# Tuning a nanobody against an Amycolatopsis polyketide cyclase/dehydrase

Target, a polyketide cyclase/dehydrase from Amycolatopsis: MTLTTPGRAETRTISVAAPPARVLEYLADPRHIPEWAPRFATAVDHDHDDIWRVQTEGGPQRVAVRVAADHGVVDVVSADAPNLGLFTRVVPNLTGAELIFSLFFPDGTDPSAVDAQMVVVGEELRAVRDRVESGR

Starting nanobody, numbered sequentially along its chain: QLQLVESGGGLVQAGGSLRLSCTASGFAFRLGWFRQGPGKEREFVASIVVISGTTYYADSVKGRFTISRDNAKNTLYLQMNSLKSEDTAVYYCAATLGLFGNPRDGYGYWGKGTRVTVSS

Structure prediction before any mutation:
């Protein structure tokens, strides 16, 4: 019996023509999620502590938004299953930033469905970049 | 491809009960039921987060409908009690693989639906 088994990991990155602090500032506010991930969220409201209520077409759900800005961290995970979600790192790329999204899929997840999901993650990365760069 | 197949729809008198089933061909993070009534937009009914078992219900069905899952069969159920004429709709099973990256708004994968008709 396996007690610890990693799933399929998928990571995508995008370069952003802005300092890392600007990218982190944009991402750390969960109210921006509908702007860059409209397929996930139609509205976001604060519940308590780091917990936010997310309105989705598929019904409401709760997320935990975990920020460690001095280390470039903004994770958005399911409050009901905290090891599932979006794990985000922002690192310096010379004078700009590199935005890194990682997602994890348990064993048994259909490979073609993961591929389709990662295309949309690419759209989400581009949306963050465009919002951050346009706000200069 | 993740495939979802619904069954169990039919004709039932008001006050009656039905149980819908949906078999999924692979892992999903969240499974749910939606319905579309005549002349209406598709609406959320209930969902379950697979790993935790946490459930959510639309207000219109709370207390009357129960969502559940058989992990061994990878099968989702919707027990519908105290049915009303307003519950008449095509019921769809749906799935998502996670919070982000879904190919369509809300849920990325949908079944073809099963019809429920509640007569008075």
């Amino acid at each position: 019996m396996t007690l610890t088994t990693p799933g399929r990991a998928e990571t995508r990155t995008i370069s952003v023509a802005a300092p890392p602090a600007r990218v982190l500032e944009y991402l750390a506010d969960p109210r921006h999620i509908p702007e860059w991930a409209p397929r996930f969220a139609t509205a976001v409201d604060h519940d308590h502590d780091d917990i936010w209520r997310v309105q989705t077409e598929g019904g409401p759900q709760r997320v935990a938004v975990r920020v460690a800005a001095d280390h470039g961290v903004v994770d958005v995970v399911s409050a009901d299953a905290p090891n599932l979600g979006l794990f985000t790192r922002v690192v310096p790329n010379l004078t700009g930033a590199e935005l890194i999204f990682s997602l994890f899929f348990p064993d048994g997840t259909d490979p073609s469905a993961v591929d389709a999901q990662m295309v949309v993650v690419g759209e989400e990365l581009r949306a963050v970049r465009d919002r951050v760069e346009s706000g200069r | 491809q993740l495939q979802l197949v619904e069954s169990g729809g039919g004709l039932v008198q008001a006050g009656g009960s039905l149980r819908l089933s949906c078999t999924a061909s692979g892992f999903a993070f969240r499974l749910g039921w939606f319905r579309q009534g005549p002349g209406k937009e598709r609406e959320f009914v209930a969902s379950i987060v697979v790993i935790s078992g946490t459930t959510y219900y639309a207000d219109s069905v709370k207390g009357r409908f129960t969502i559940s899952r058989d992990n061994a069969k990878n099968t989702l159920y919707l027990q519908m009690n105290s049915l009303k004429s307003e519950d008449t709709a095509v019921y769809y099973c749906a799935a998502t693989l996670g919070l982000f990256g879904n190919p369509r708004d809300g849920y990325g994968y949908w079944g073809k639906g099963t019809r429920v008709t509640v007569s008075s």

All structures and changes in binding here are computed predictions, not measurements.

## Candidate 1

Q: What happens when the binder takes the swap G106R?

A: Predicted affinity is much lower. Binder G106 makes a backbone-to-backbone hydrogen bond with target R39, and with arginine there the complex cannot be modelled reliably. A long, positive side chain may crowd or repel R39, or the loop may need glycine's flexibility.

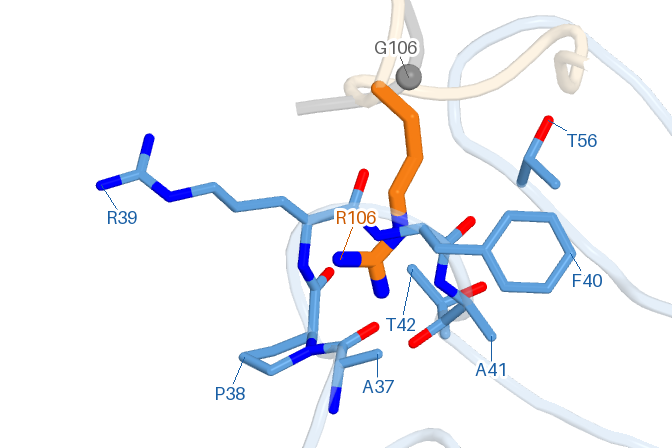
G106R overlaid on the earlier pose near target R39 and F40, with the old side chain gray, the new one orange and target residues blue. Dashes in these pictures mark polar contacts in a single prediction; a bond that most other predictions lack is treated as absent in the text.

## Candidate 2

Q: How does the binder respond to L97N?

A: Predicted binding is reduced. Binder L97 rests against target T109, A113 and Q117, while the variant has no dependable placement. Asparagine is similar in size but polar, so it probably suits the methyl group of target A113 less well.

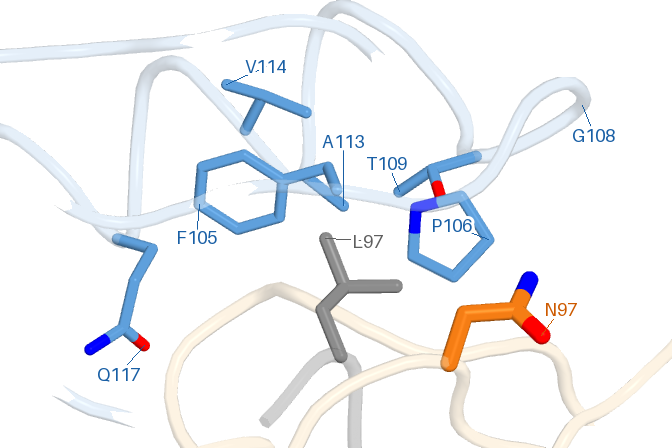
L97N beside target T109, A113 and Q117.

## Candidate 3

Q: What does L99P/F100V do to the binder?

A: It lowers predicted affinity. Binder L99 touches target F40, V63, V77 and G85, and binder F100 lies among target residues including W36, F40 and L86. The new binding position is uncertain. Smaller side chains may underfill this hydrophobic area and proline may distort the loop, but neither swap can be blamed alone.

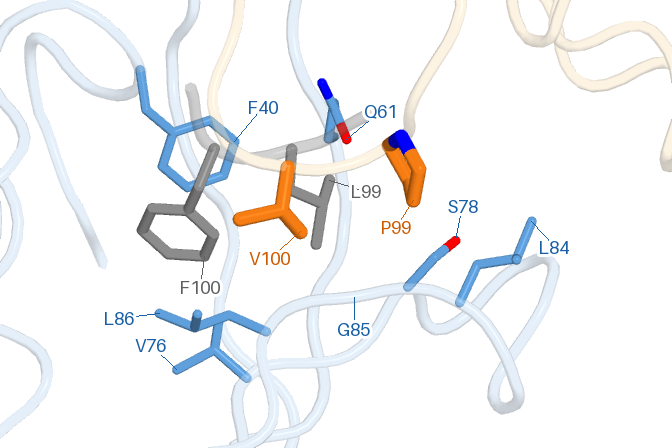
L99P/F100V with target F40, V76, G85 and L86.

## Candidate 4

Q: How does a binder carrying Y56V/D105S fare?

A: Its predicted affinity is lower, and its placement is unclear. Serine removes the negative charge of binder D105, which sits close to target E57. Valine, however, cannot reproduce the hydrogen bond from binder Y56 to target D80, and has less reach toward target Q61. That cost may outweigh any relief from repulsion.

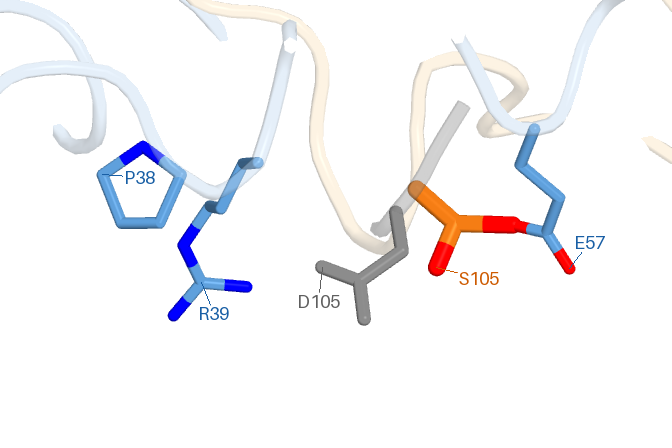
D105S near target R39 and E57.

## Candidate 5

Q: What follows from F29M, which keeps this binder position hydrophobic?

A: Predicted binding is reduced. The ring of binder F29 lies against target S78 and L84, and the methionine version finds no trustworthy fit. A flat, rigid ring may cover this patch better than a flexible chain.

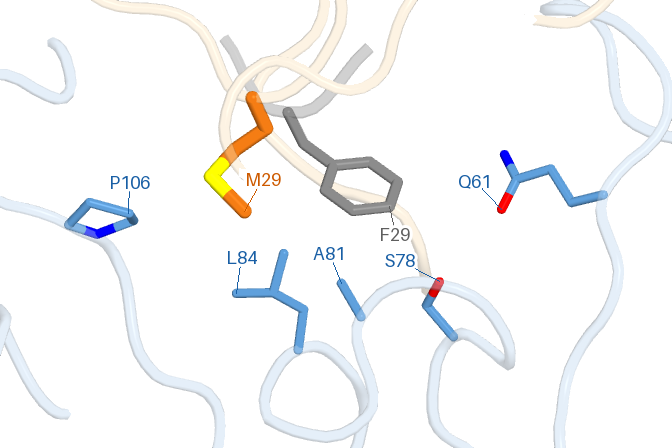
F29M beside target S78 and L84.

## Candidate 6

Q: What is the effect of removing a binder charge with R104L?

A: Lower affinity is predicted, with no reliable model of the complex. Binder R104 only grazes target R39, so its contacts do not explain the loss.

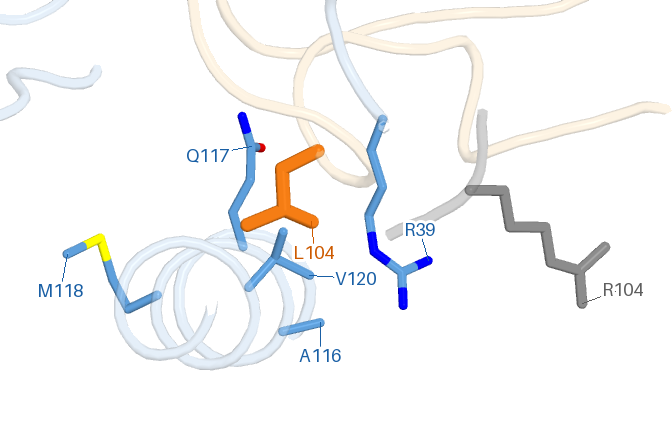
R104L overlaid on the earlier pose, with target R39, Q117 and V120.

## Candidate 7

Q: How does L99R/R104E affect the binder?

A: The pair reduces predicted binding and leaves the docking uncertain. Arginine puts a charge where binder L99 meets target F40, V63 and V77, a plausible mismatch. The charge reversal at binder 104, which had only brushed target R39, may also contribute.

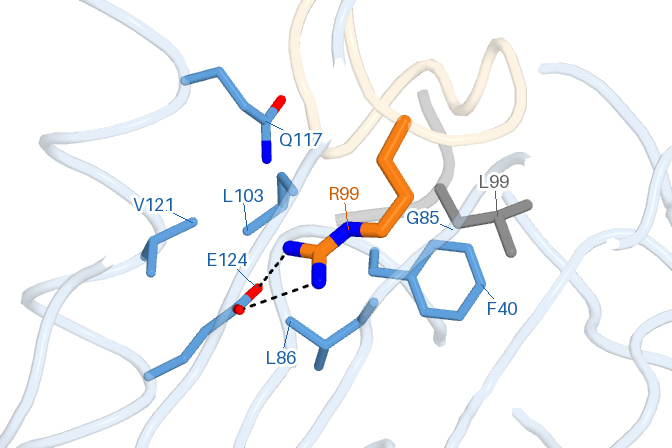
L99R with target F40, L86 and L103.

## Candidate 8

Q: The starting nanobody is still the best design so far. What does Y107T do to it?

A: Predicted affinity is much higher, and the swap is kept. Binder Y107 leans on target G58 and hydrogen-bonds to its backbone, whereas T107 lies against A116 and Q117 on a target helix.

Elsewhere, binder F44 gains contact with target P60, binder Y56 bonds to the backbone of target R62, and the backbone of binder L99 bonds to target Q61. Binder F27 loses its contacts with target G108 and T109. Such scattered changes suggest that the smaller side chain lets the nanobody settle differently.

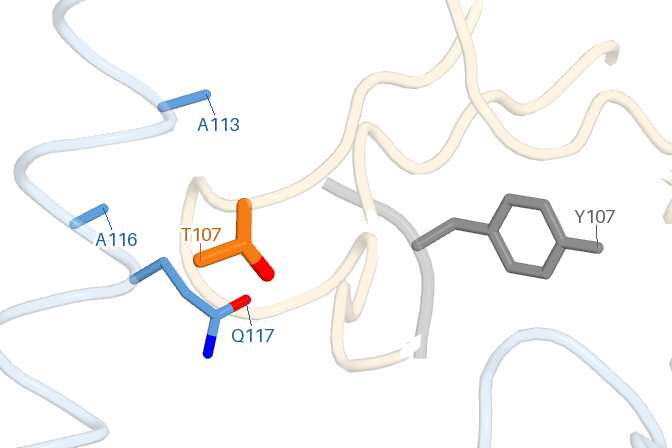
Y107T with the old binder overlaid on the new pose, beside target A113, A116 and Q117.

## Candidate 9

Q: With T107 in place, what comes of the binder swaps L97V/G98N?

A: Predicted binding is improved, and both are carried forward. Binder V97 keeps leucine's contacts with target T109 and A113. Where glycine had no lasting contact, binder N98 touches target F105 and hydrogen-bonds to target Q117. Binder F27 also regains target T109, while binder Y56 loses its bond to target R62. The asparagine is a plausible source of the gain, but it is not tested alone.

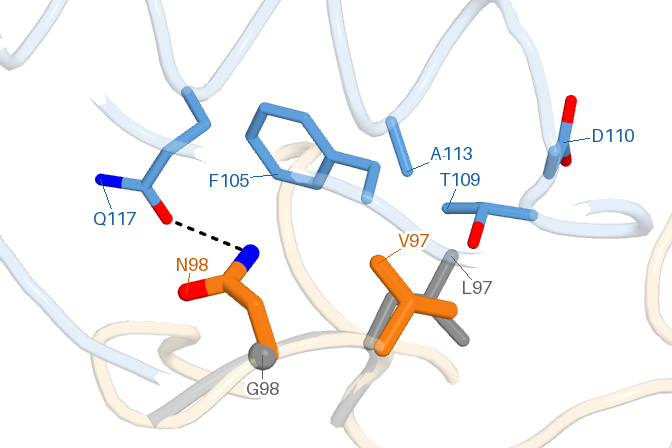
L97V/G98N with target F105, T109, A113 and Q117.

## Candidate 10

Q: What results from enlarging two binder residues with L99F/G106Q?

A: Predicted affinity is lower, so neither is kept. Binder F99 retains leucine's contacts and adds target F40, and binder F44 picks up target G58. Binder 106, now near target A116, only skims the helix before and after. The contacts offer no clear cause, though the ring may fit awkwardly or the loop may miss glycine's flexibility.

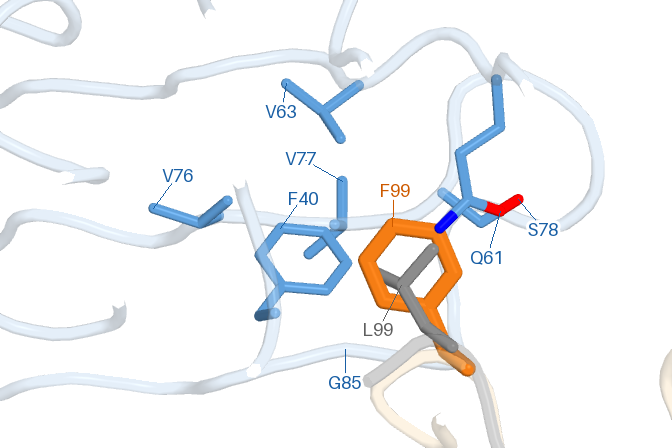
L99F among target F40, Q61, V63 and V77.

## Candidate 11

Q: What about shrinking two binder residues with I51S/R104G?

A: This improves predicted binding and becomes the best design so far. Binder 51 trades a faint contact with target L84 for one with A81. Binder R104, which by now forms a salt bridge with target E57, gives way to a glycine with no stable contact.

Meanwhile, binder S52 gains a hydrogen bond to the backbone of target D80, and binder Y56 settles against target R62 and D80. These gains may outweigh the lost salt bridge, though each swap's share is unknown.

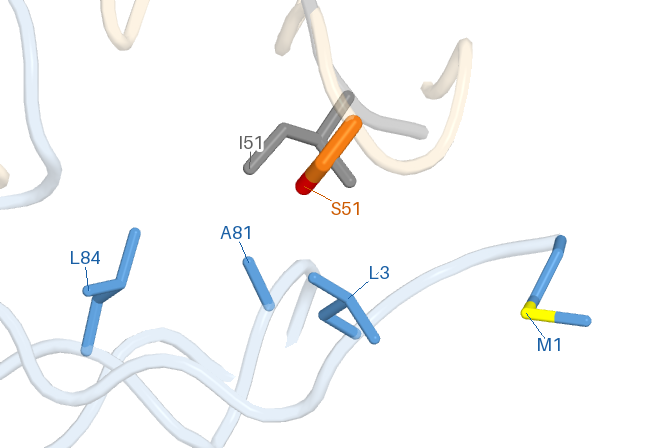
I51S near target A81 and L84.

## Candidate 12

Q: How does the binder do with N102Y?

A: Predicted binding is reduced, and asparagine stays. Binder N102 hydrogen-bonds to the backbone of target R39, while tyrosine simply rests against target R39 and V120. Binder L99 gains target G85, and binder F100 exchanges target L103 for V76. The added packing apparently does not make up for a well-placed hydrogen bond.

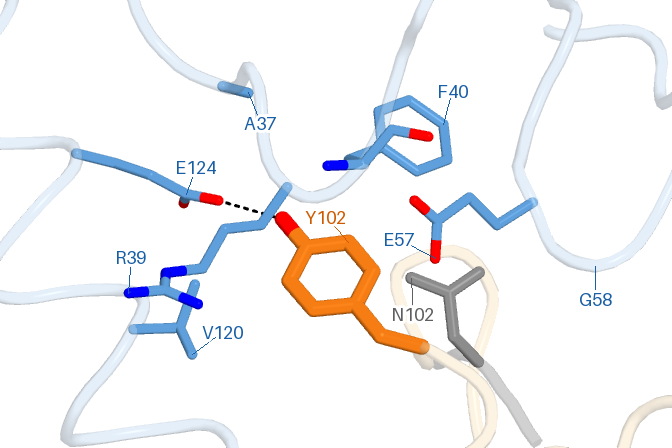
N102Y with target R39, G58 and V120.

## Candidate 13

Q: What does shortening a binder side chain with L99V do?

A: Predicted affinity is higher, and valine is adopted. Binder 99 keeps its backbone bond to target Q61 and its contact with S78, but leaves target F40, V63 and V77 for L84 and G85. Binder R30 loses a hydrogen bond to target Q61. Compact, branched valine may fit this surface with less strain than leucine.

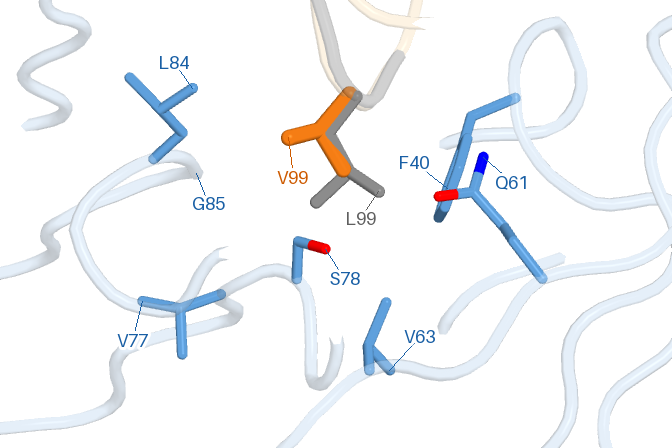
L99V with target Q61, S78, L84 and G85.

## Candidate 14

Q: What is the result of Y109N in the binder?

A: Predicted binding is essentially unchanged, so tyrosine remains. Binder Y109 hydrogen-bonds to target D110, whereas asparagine makes no persistent contact. Binder N102 also switches a bond from target G58 to E57, and binder S52 stops packing against target D80. The bond to D110 may be worth little, or its loss may be offset.

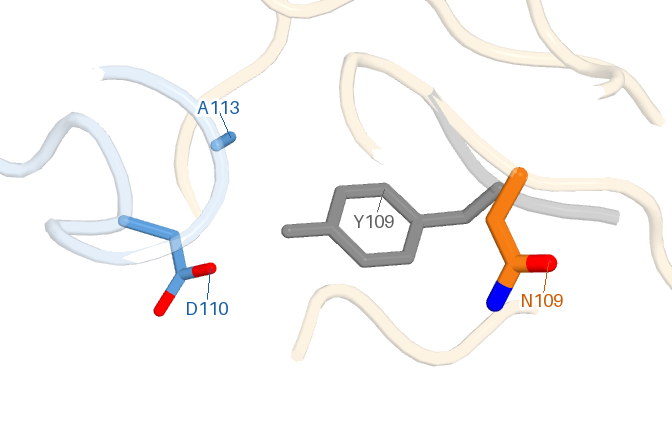
Y109N near target D110 and A113.

## Candidate 15

Q: What happens when V97L/V99L restores two of the binder's original leucines?

A: Affinity is predicted to be lower, and both valines stay. Binder L97 touches target A113 but loses T109. Binder L99 returns to target F40, V63 and V77, and binder R30 regains its bond to target Q61. Binder F100 trades target G85 and L103 for V76, and binder N102 loses its bond to target G58. Larger side chains may displace the loop. This agrees with candidate 13, but leaves the role of position 97 unresolved.

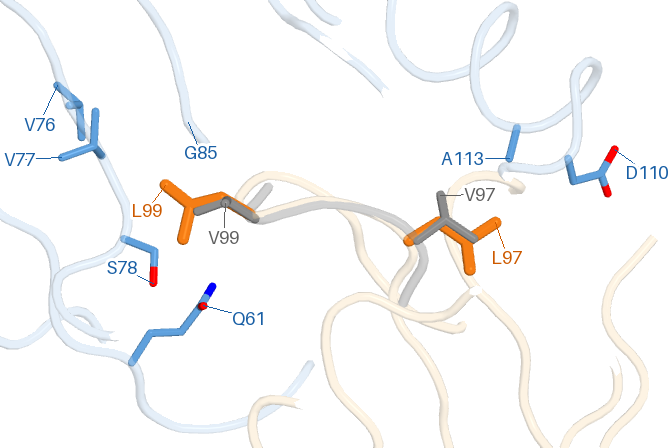
V97L/V99L with target Q61, V77, G85 and A113.

## Candidate 16

Q: How does N102Y fare now that the binder carries V99?

A: Again, predicted binding is reduced. Binder N102 here hydrogen-bonds to the backbones of target R39 and G58. Tyrosine gives up those bonds to lie against target E57, and binder S52 loses its packing on target D80. Both attempts suggest that a short amide suits this stretch of exposed backbone better than a large ring.

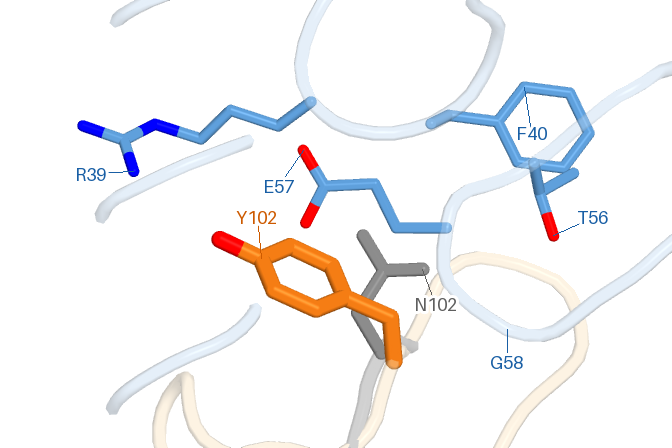
N102Y beside target R39, E57 and G58.

## The final design and what the target wants

The best design overall is candidate 13, which carries I51S/L97V/G98N/L99V/R104G/Y107T and has much higher predicted affinity than the start.

Final sequence: QLQLVESGGGLVQAGGSLRLSCTASGFAFRLGWFRQGPGKEREFVASIVVSSGTTYYADSVKGRFTISRDNAKNTLYLQMNSLKSEDTAVYYCAATVNVFGNPGDGTGYWGKGTRVTVSS

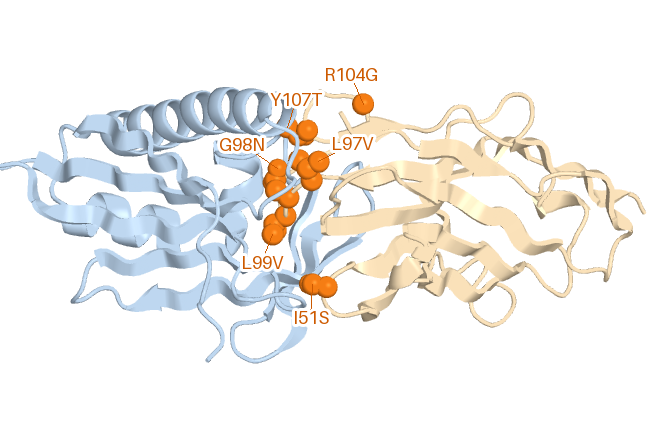
The final complex, with the target pale blue, the binder pale orange and side chains that differ from the start as orange spheres.

The predictions favor compact side chains along much of the binder's long loop. The clearest cases are threonine at 107, against target A116 and Q117, and valine at 99, against target S78, L84 and G85. Binder V97 and N98 are favored as a pair beside the target helix, and S51 and G104 are likewise supported only together. Asparagine is preferred to tyrosine at binder 102, where it bonds to the target backbone.

Aromatic residues also carry the modelled interface. Binder F29 covers target S78 and L84, binder F100 meets target F40, L86 and L103, and binder Y56 bonds to target R62 and D80, although only F29 is tested alone.

The predictions argue against asparagine at binder 97, methionine at 29, leucine at 104 and especially arginine at 106. Proline, arginine and phenylalanine at binder 99 also look unfavorable, though each appears only alongside another swap.